A two-helix minibinder against a HicB-like antitoxin

An isoleucine on one of the target's strands lies between the two helices of the binder, beside a glycine-bearing loop. The target is a HicB-like antitoxin domain-containing protein from Pseudomonadota, and the binder has 67 residues. Every structure and binding outcome here is computed, with nothing measured.

Target sequence: MGSEGELTLRYLALIHKADDSPYGISFPDFPGCISTGETIDEAIEQGTEALALHAEGLLEDGDSLPGPRSFEDVSRDPVFAESCYRAQLAWVPLILEQDVAEHIQVTIDGGLLTAIDEEVRRLGTTRSSFLARAARHELRAT

Starting binder: SLSRIERRLKLLEFMERQFQKFEKHYEKKKEKFEENGEDSEEEYEEALPLYLYFKKEFLIFLNWLFN

This is the structural model for those sequences.
Amino acid sequence: MGSEGELTLRYLALIHKADDSPYGISFPDFPGCISTGETIDEAIEQGTEALALHAEGLLEDGDSLPGPRSFEDVSRDPVFAESCYRAQLAWVPLILEQDVAEHIQVTIDGGLLTAIDEEVRRLGTTRSSFLARAARHELRAT
Amino acid sequence: SLSRIERRLKLLEFMERQFQKFEKHYEKKKEKFEENGEDSEEEYEEALPLYLYFKKEFLIFLNWLFN
């Protein structure tokens, strides 16, 4: 019963590396979308950003986003079969950010809010920025 | 609009930086192979397909960005 979470939020990424090269990450459903990292974790993090930027560009042009394909479907496509060979795989969430922030109201435990406010003050930032960063982190971890 | 153009330039700069990392790796292996011959051939032959794959992807990106 995981199909609902898998349908709309995650895209297959292919990760490649030669000897002492950077890790490269690419997205078969978004041709031309690439990024790099010195580790696999960094490549996925940078790839998540690249994917979001590419998807935003498609939407700005009035295009629809491609549907995510399974590894099986991608590996059977003659265009991508060779690139799937010896690739490491990752499933990367599409996290779209908008130019205009949305105003929301939330209810948070008073103790937790106090801790958040102390950290926000220490960092010189805002509640909104802190919460957005935490949410991005949580979404990427799953 | 100007905002759209600025966003596309930002994306271009980001993607150029990513591709340049593979280009630098490839150029180092190629230069080493040209200097050392057979002793460095295997490293060069491993680097070339990686470079060509990401170069192809970057060219697809450029075509998409400017069309």

The binder's first helix runs from the target's acidic E60 and D61, past that isoleucine, I34, to an acidic loop around D20. Its second helix crosses target H16, the G32 loop and H54. Each variant changes the binder and is compared with the working design, the best so far, which is initially the starting sequence.

Does the E43R/I60M variant gain or lose affinity for the target?

Prediction: It loses affinity. In the second helix, R43 turns a like-charge encounter with target D19 into a salt bridge, but M60 keeps only target P31, where isoleucine also covered G32. Binder K21 lets go of target T36 too. The new charge pair apparently cannot offset these losses.

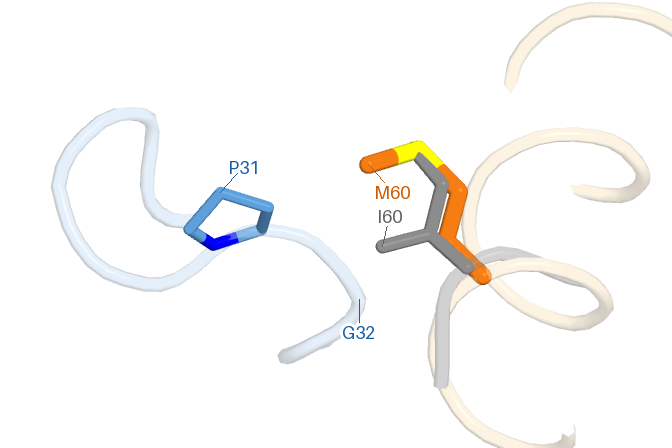
I60M beside target P31 and G32, with the old side chain gray, the new one orange and target residues blue. Dashes in these pictures mark polar contacts in a single prediction; the description keeps to bonds found in a majority of the models.

Were the binder to carry F22M/F54Q/F61Y, how would it fare?

Prediction: Likely far worse than the working design. The original phenylalanines cover target P22, G24, I25, G32, I34 and T36, and the variant cannot be placed on the target with confidence. Polar glutamine at 54 may suit this largely nonpolar surface poorly, though the changes cannot be separated.

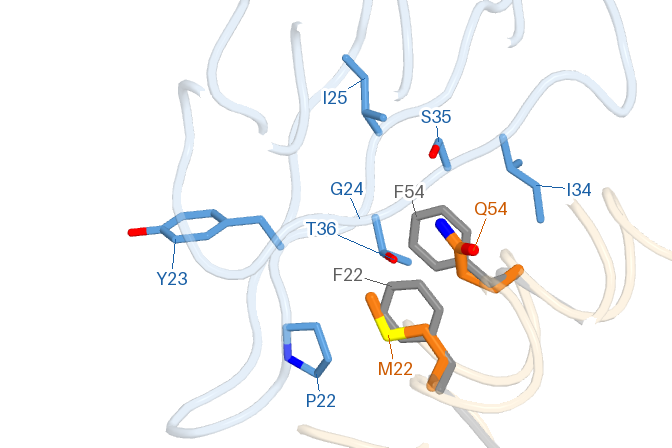
F22M and F54Q near target P22, G24, I25, I34 and T36.

How would you characterise the binding outcome of H25E/L50G?

Prediction: Greatly impaired binding. Binder H25 hydrogen-bonds to target D20 and the S21 backbone, whereas E25 merely rests against S21 and P22, bringing negative charge to an acidic loop. G50 gives up leucine's packing on target H16 and A18, and glycine may also loosen the second helix.

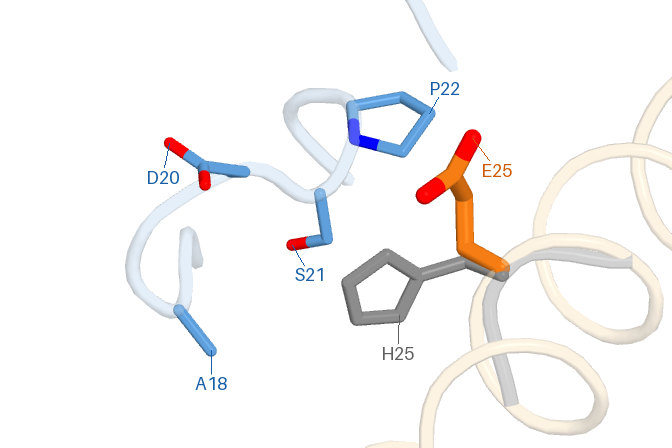
H25E beside target D20, S21 and P22.

Might R7A/L50R/F61R make this a weaker binder?

Prediction: Yes, much weaker. No reliable bound arrangement emerges. Alanine cannot make R7's salt bridge to target E60, and arginines replace nonpolar side chains that lay against target H16, A18 and G32. Confining those charges in the interface could be costly.

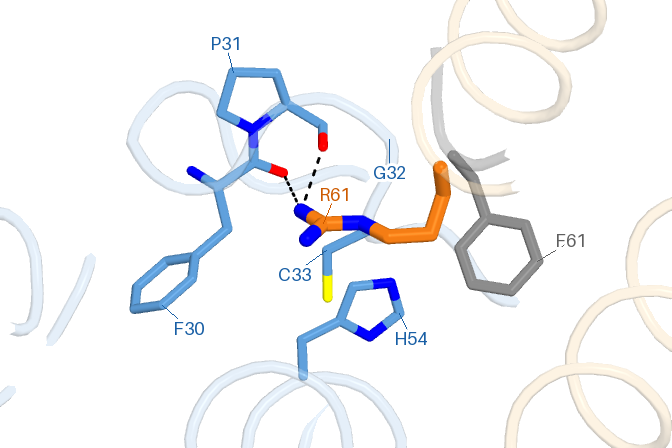
F61R near target P31, G32, C33 and H54.

A quick check on L11D/Q18T: gain, loss or wash?

Prediction: A wash. In the first helix, D11 trades packing on target L53 for a hydrogen bond to H54, while binder R7 and K10 take up contact with L53. T18 sits against target I34, S35 and T36 without glutamine's hydrogen bonds. The exchanges seem to balance, and the starting sequence remains the working design.

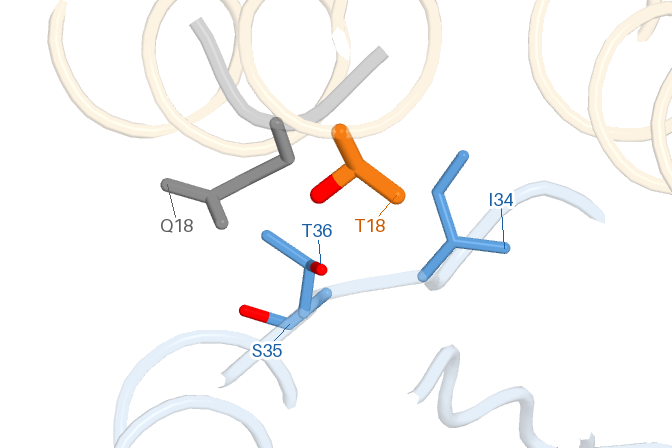
Q18T against target I34, S35 and T36.

Does M15D/I60Q gain or lose affinity?

Prediction: It loses affinity. Binder M15 lies against target C33 and I34, and binder I60 against P31 and G32. Both replacements only graze the target. Swapping nonpolar contact for polar groups that find no partners probably accounts for the decline.

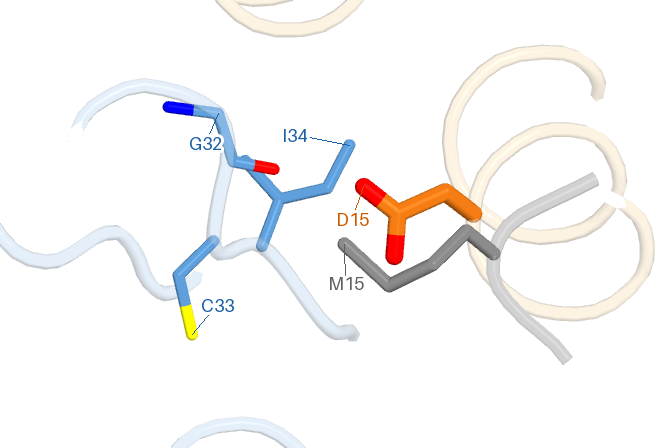
M15D near target G32, C33 and I34.

How would a binder carrying E43K/F54L fare?

Prediction: Likely worse. K43 hardly reaches target D19. L54 keeps target I34 but loses G24 and I25, which the phenylalanine ring also covers. Glycine has no side chain, so the surface at G24 may need a broad ring to fill it.

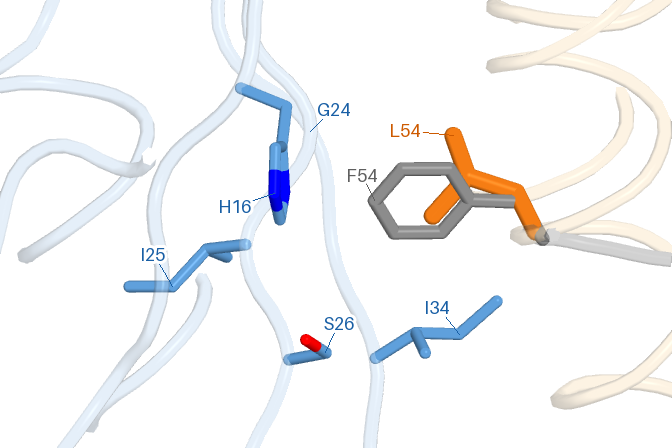
F54L over target G24, I25 and I34.

What is the binding outcome of F14M/M15Q/L65F?

Prediction: Improved binding. Flexible M14 spreads across E49, A50 and L53 on the target's helix, where phenylalanine met only A50. Q15 gives up target C33 but keeps I34 and hydrogen-bonds to the G32 backbone. Position 65 makes no lasting contact before or after, and binder R7 shifts its salt bridge from target E60 to E56. No single change can claim the credit, and all three enter the working design.

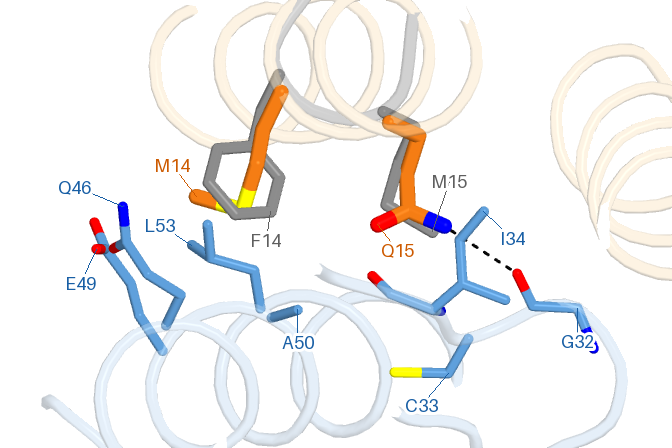
F14M and M15Q with target G32, I34, E49, A50 and L53.

Could you tell me whether R7M/F19I/E46P weakens the binder?

Prediction: Yes, greatly. M7 loses the salt bridge to target E56, and I19 loses a faint contact with I34. P46 gives up packing on target A18 and a hydrogen bond to the D19 backbone. Proline lacks the backbone hydrogen that helices rely on, so it may also distort the second helix.

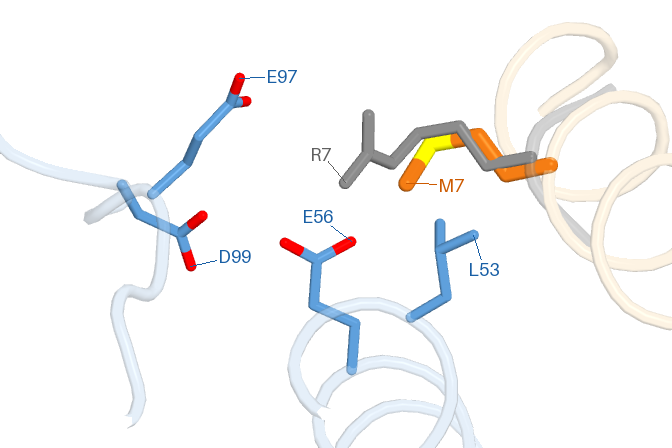
R7M near target L53, E56 and E97.

And L11R/L50P: gain, loss or wash?

Prediction: A large loss. The leucines lie against target L53 and H16 respectively, and without them the model finds no dependable placement. Proline within the second helix is a plausible cause, although a long, charged arginine may also fit badly beside target L53.

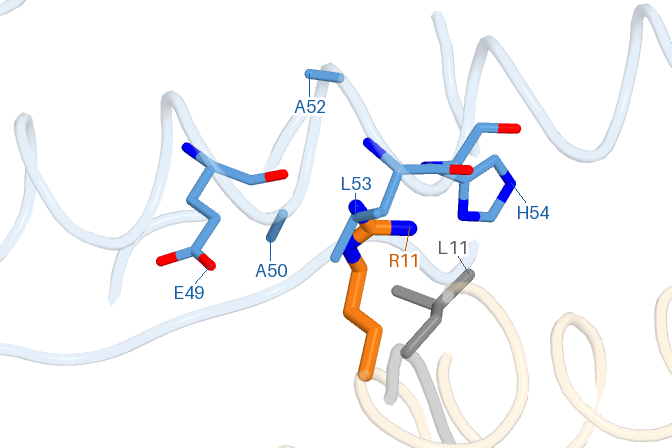
L11R, with the variant laid onto the earlier design's pose, near target A50, L53 and H54.

Does affinity rise or fall with Q15L/A47L?

Prediction: It falls. L47 makes fuller contact with target A18 than alanine does. L15 still touches target I34 but cannot hydrogen-bond to the G32 backbone, and binder K21 loses T36. This hints that glutamine's amide offers something nonpolar packing cannot replace.

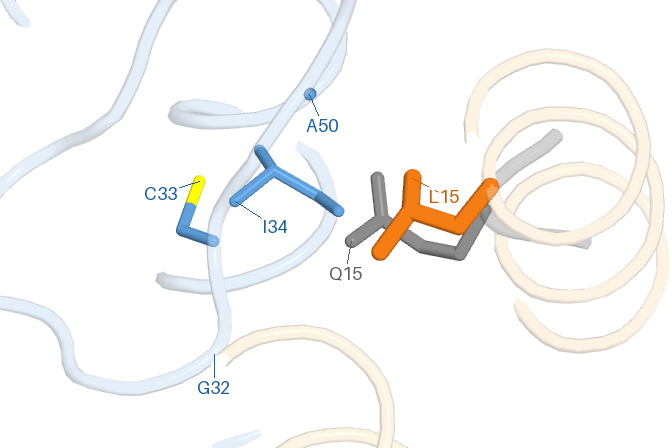
Q15L beside target G32, C33 and I34.

Were the binder to carry L11Y/F22I, how would it compare?

Prediction: Likely better. Y11 extends leucine's contact with target L53 to A50 and H54, and hydrogen-bonds to H54, so both ring and hydroxyl appear useful. Binder Q15 adds a bond to the target's I34 backbone. I22 retains only target T36, giving up P22 and G24, which suggests that tyrosine drives the gain without proving it. Both changes join the working design.

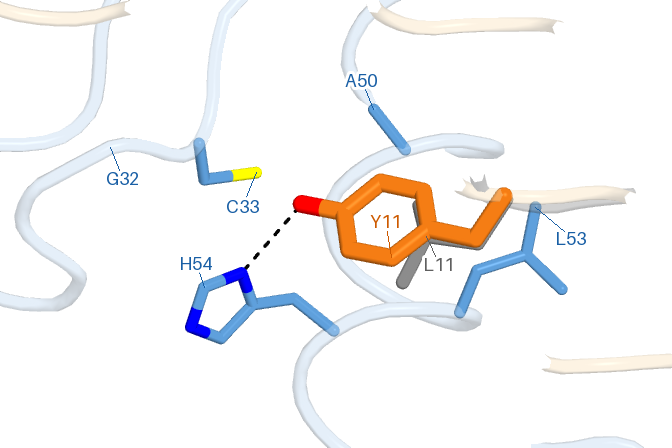
L11Y against target A50, L53 and H54.

How would you characterise L50H/Y53R?

Prediction: Essentially unchanged binding. H50 keeps leucine's contacts with target H16 and A18, adds K17, and hydrogen-bonds to S21 and the P22 backbone. R53 keeps target H16 and pairs with E82, but surrenders tyrosine's contacts with S26 and S83, including the hydrogen bond to S26. These trades may cancel, and neither change is kept.

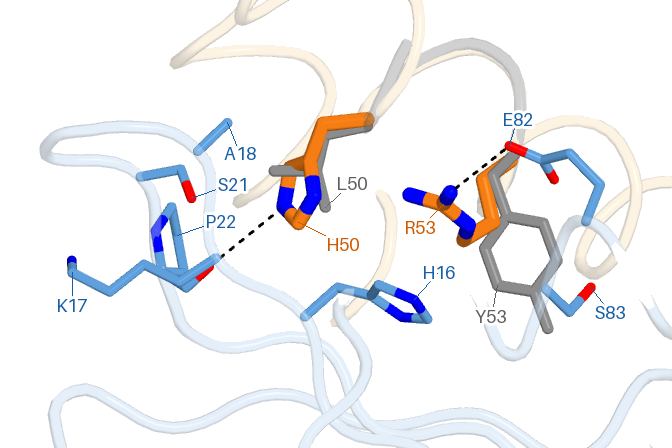
L50H and Y53R among target H16, A18, S21, P22 and E82.

I wonder, does L50F/F54V/E57D make a weaker binder?

Prediction: Yes, a weaker one. F50 adds contact with target S21 and G24, and D57 preserves glutamate's hydrogen bond to the G32 backbone. Small V54, however, loses target G24 and I25 and only brushes I34. Extra bulk at 50 apparently cannot stand in for the ring at 54.

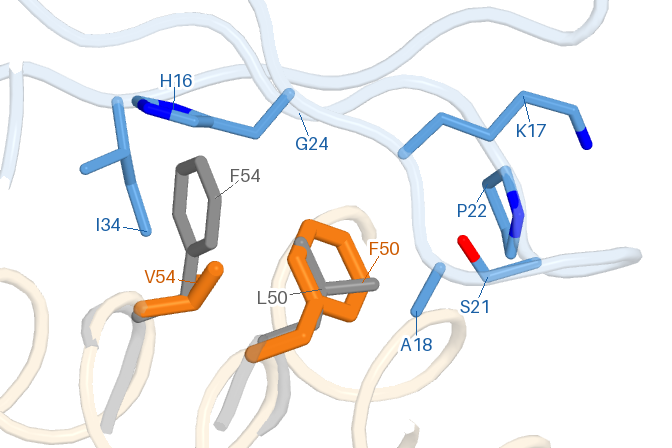
L50F and F54V near target H16, A18, G24 and I34.

A quick check on F54L/E57Y: gain, loss or wash?

Prediction: A loss. L54 again retains only target I34. Y57 spreads over target P31, G32, I34 and F80 but forfeits the hydrogen bond to the G32 backbone. Either could matter, though shrinking position 54 has now repeatedly accompanied a decline.

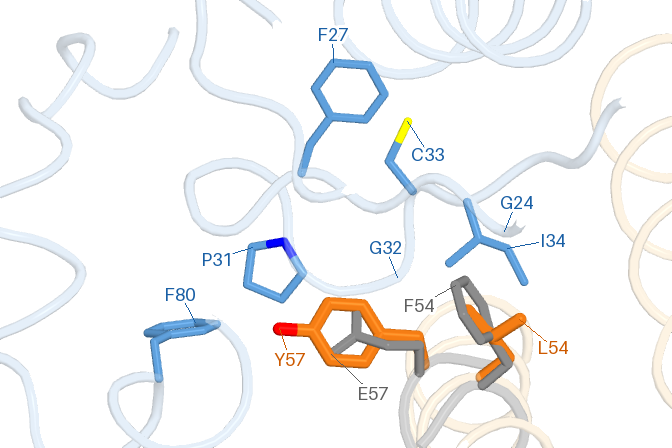
E57Y and F54L near target G24, P31, G32, I34 and F80.

Does R7I/E57Q gain or lose affinity?

Prediction: Neither; affinity is about conserved. Q57 reproduces glutamate's bond to the target's G32 backbone and its packing on I34, so the charge looks dispensable. I7 drops arginine's salt bridges to target E56 and E97 at little apparent cost, suggesting that other changes drove the earlier large losses involving position 7. The working design stays.

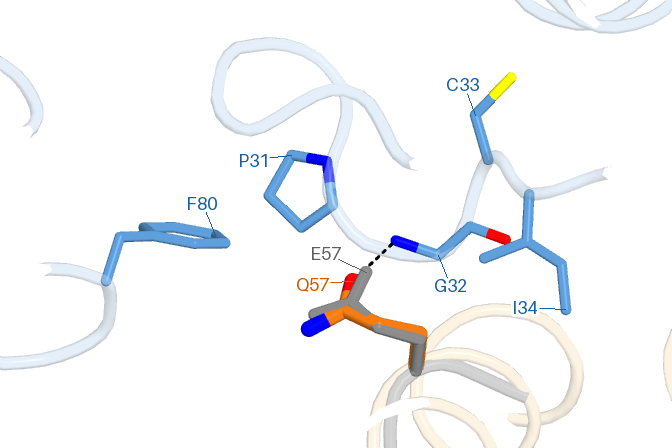
E57Q beside target G32 and I34.

How would the binder fare with Q15E/F61K?

Prediction: Likely worse. E15 keeps a hydrogen bond to the target's I34 backbone but loses the one to G32, plausibly because glutamate lacks glutamine's hydrogen-donating amide. K61 still lies against target G32 and adds a bond to H54, though it puts a charge where a nonpolar ring sat.

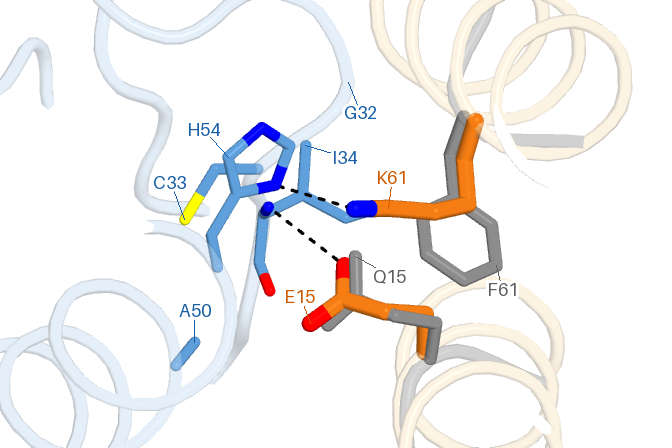
Q15E and F61K with target G32, I34 and H54.

What is the binding outcome of R4E/R7K/F61Y?

Prediction: Essentially unchanged binding. E4 still touches target E60 despite their like charges, K7 keeps the salt bridge to target E56 but not E97, and Y61 covers G32 as phenylalanine does. The start of the first helix seems forgiving, and these changes are not carried forward.

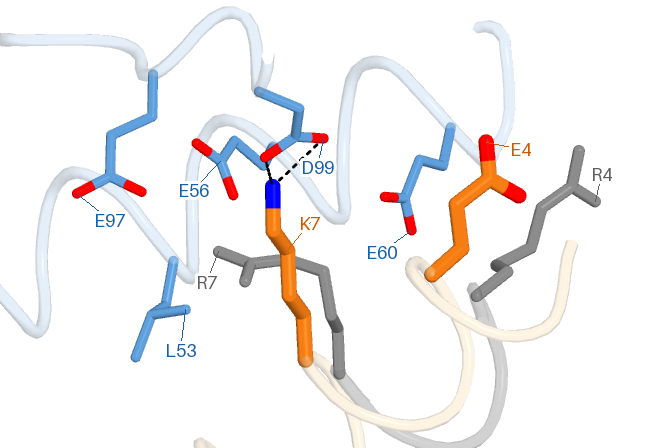
R7K and R4E near target E56, E60 and E97.

The best design overall carries L11Y/F14M/M15Q/F22I/L65F. It is predicted to bind far better than the starting design, with a confidently modelled interface.

Final binder: SLSRIERRLKYLEMQERQFQKIEKHYEKKKEKFEENGEDSEEEYEEALPLYLYFKKEFLIFLNWFFN

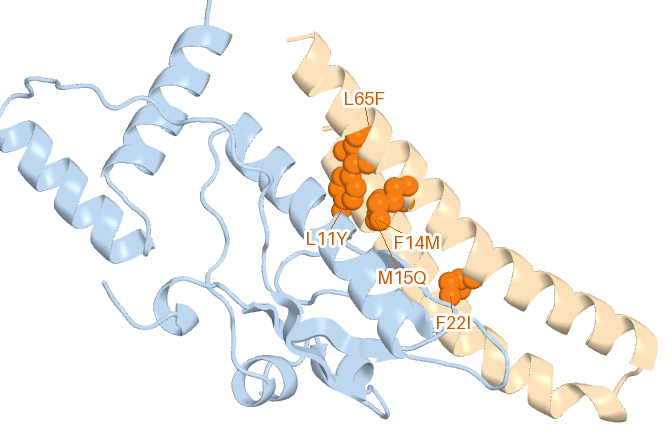
The whole final complex, with the target pale blue, the binder pale orange and side chains that differ from the start as orange spheres.

What does this target want from a binder?

The predictions favor nonpolar coverage joined to well-placed hydrogen bonds. On the binder's first helix, that means tyrosine at 11 against target L53 and H54, methionine at 14 over E49 and A50, and glutamine at 15 for the G32 and I34 backbone. Binder H25 and K29 complement target D20. On the second helix, they favor phenylalanine at 54 over target G24, I25 and I34, leucine or perhaps histidine at 50, glutamate or glutamine at 57, isoleucine at 60 and an aromatic ring at 61. Binder W64 covers target H54, G57 and L58, but no variant tests it.

Since changes come in groups, individual preferences remain inferences. The predictions argue against smaller side chains at 54, acids or leucine at 15, positive charge at 61, and proline or glycine within the second helix. Salt bridges at the edges appear to count for less than a close fit around target G32 and I34.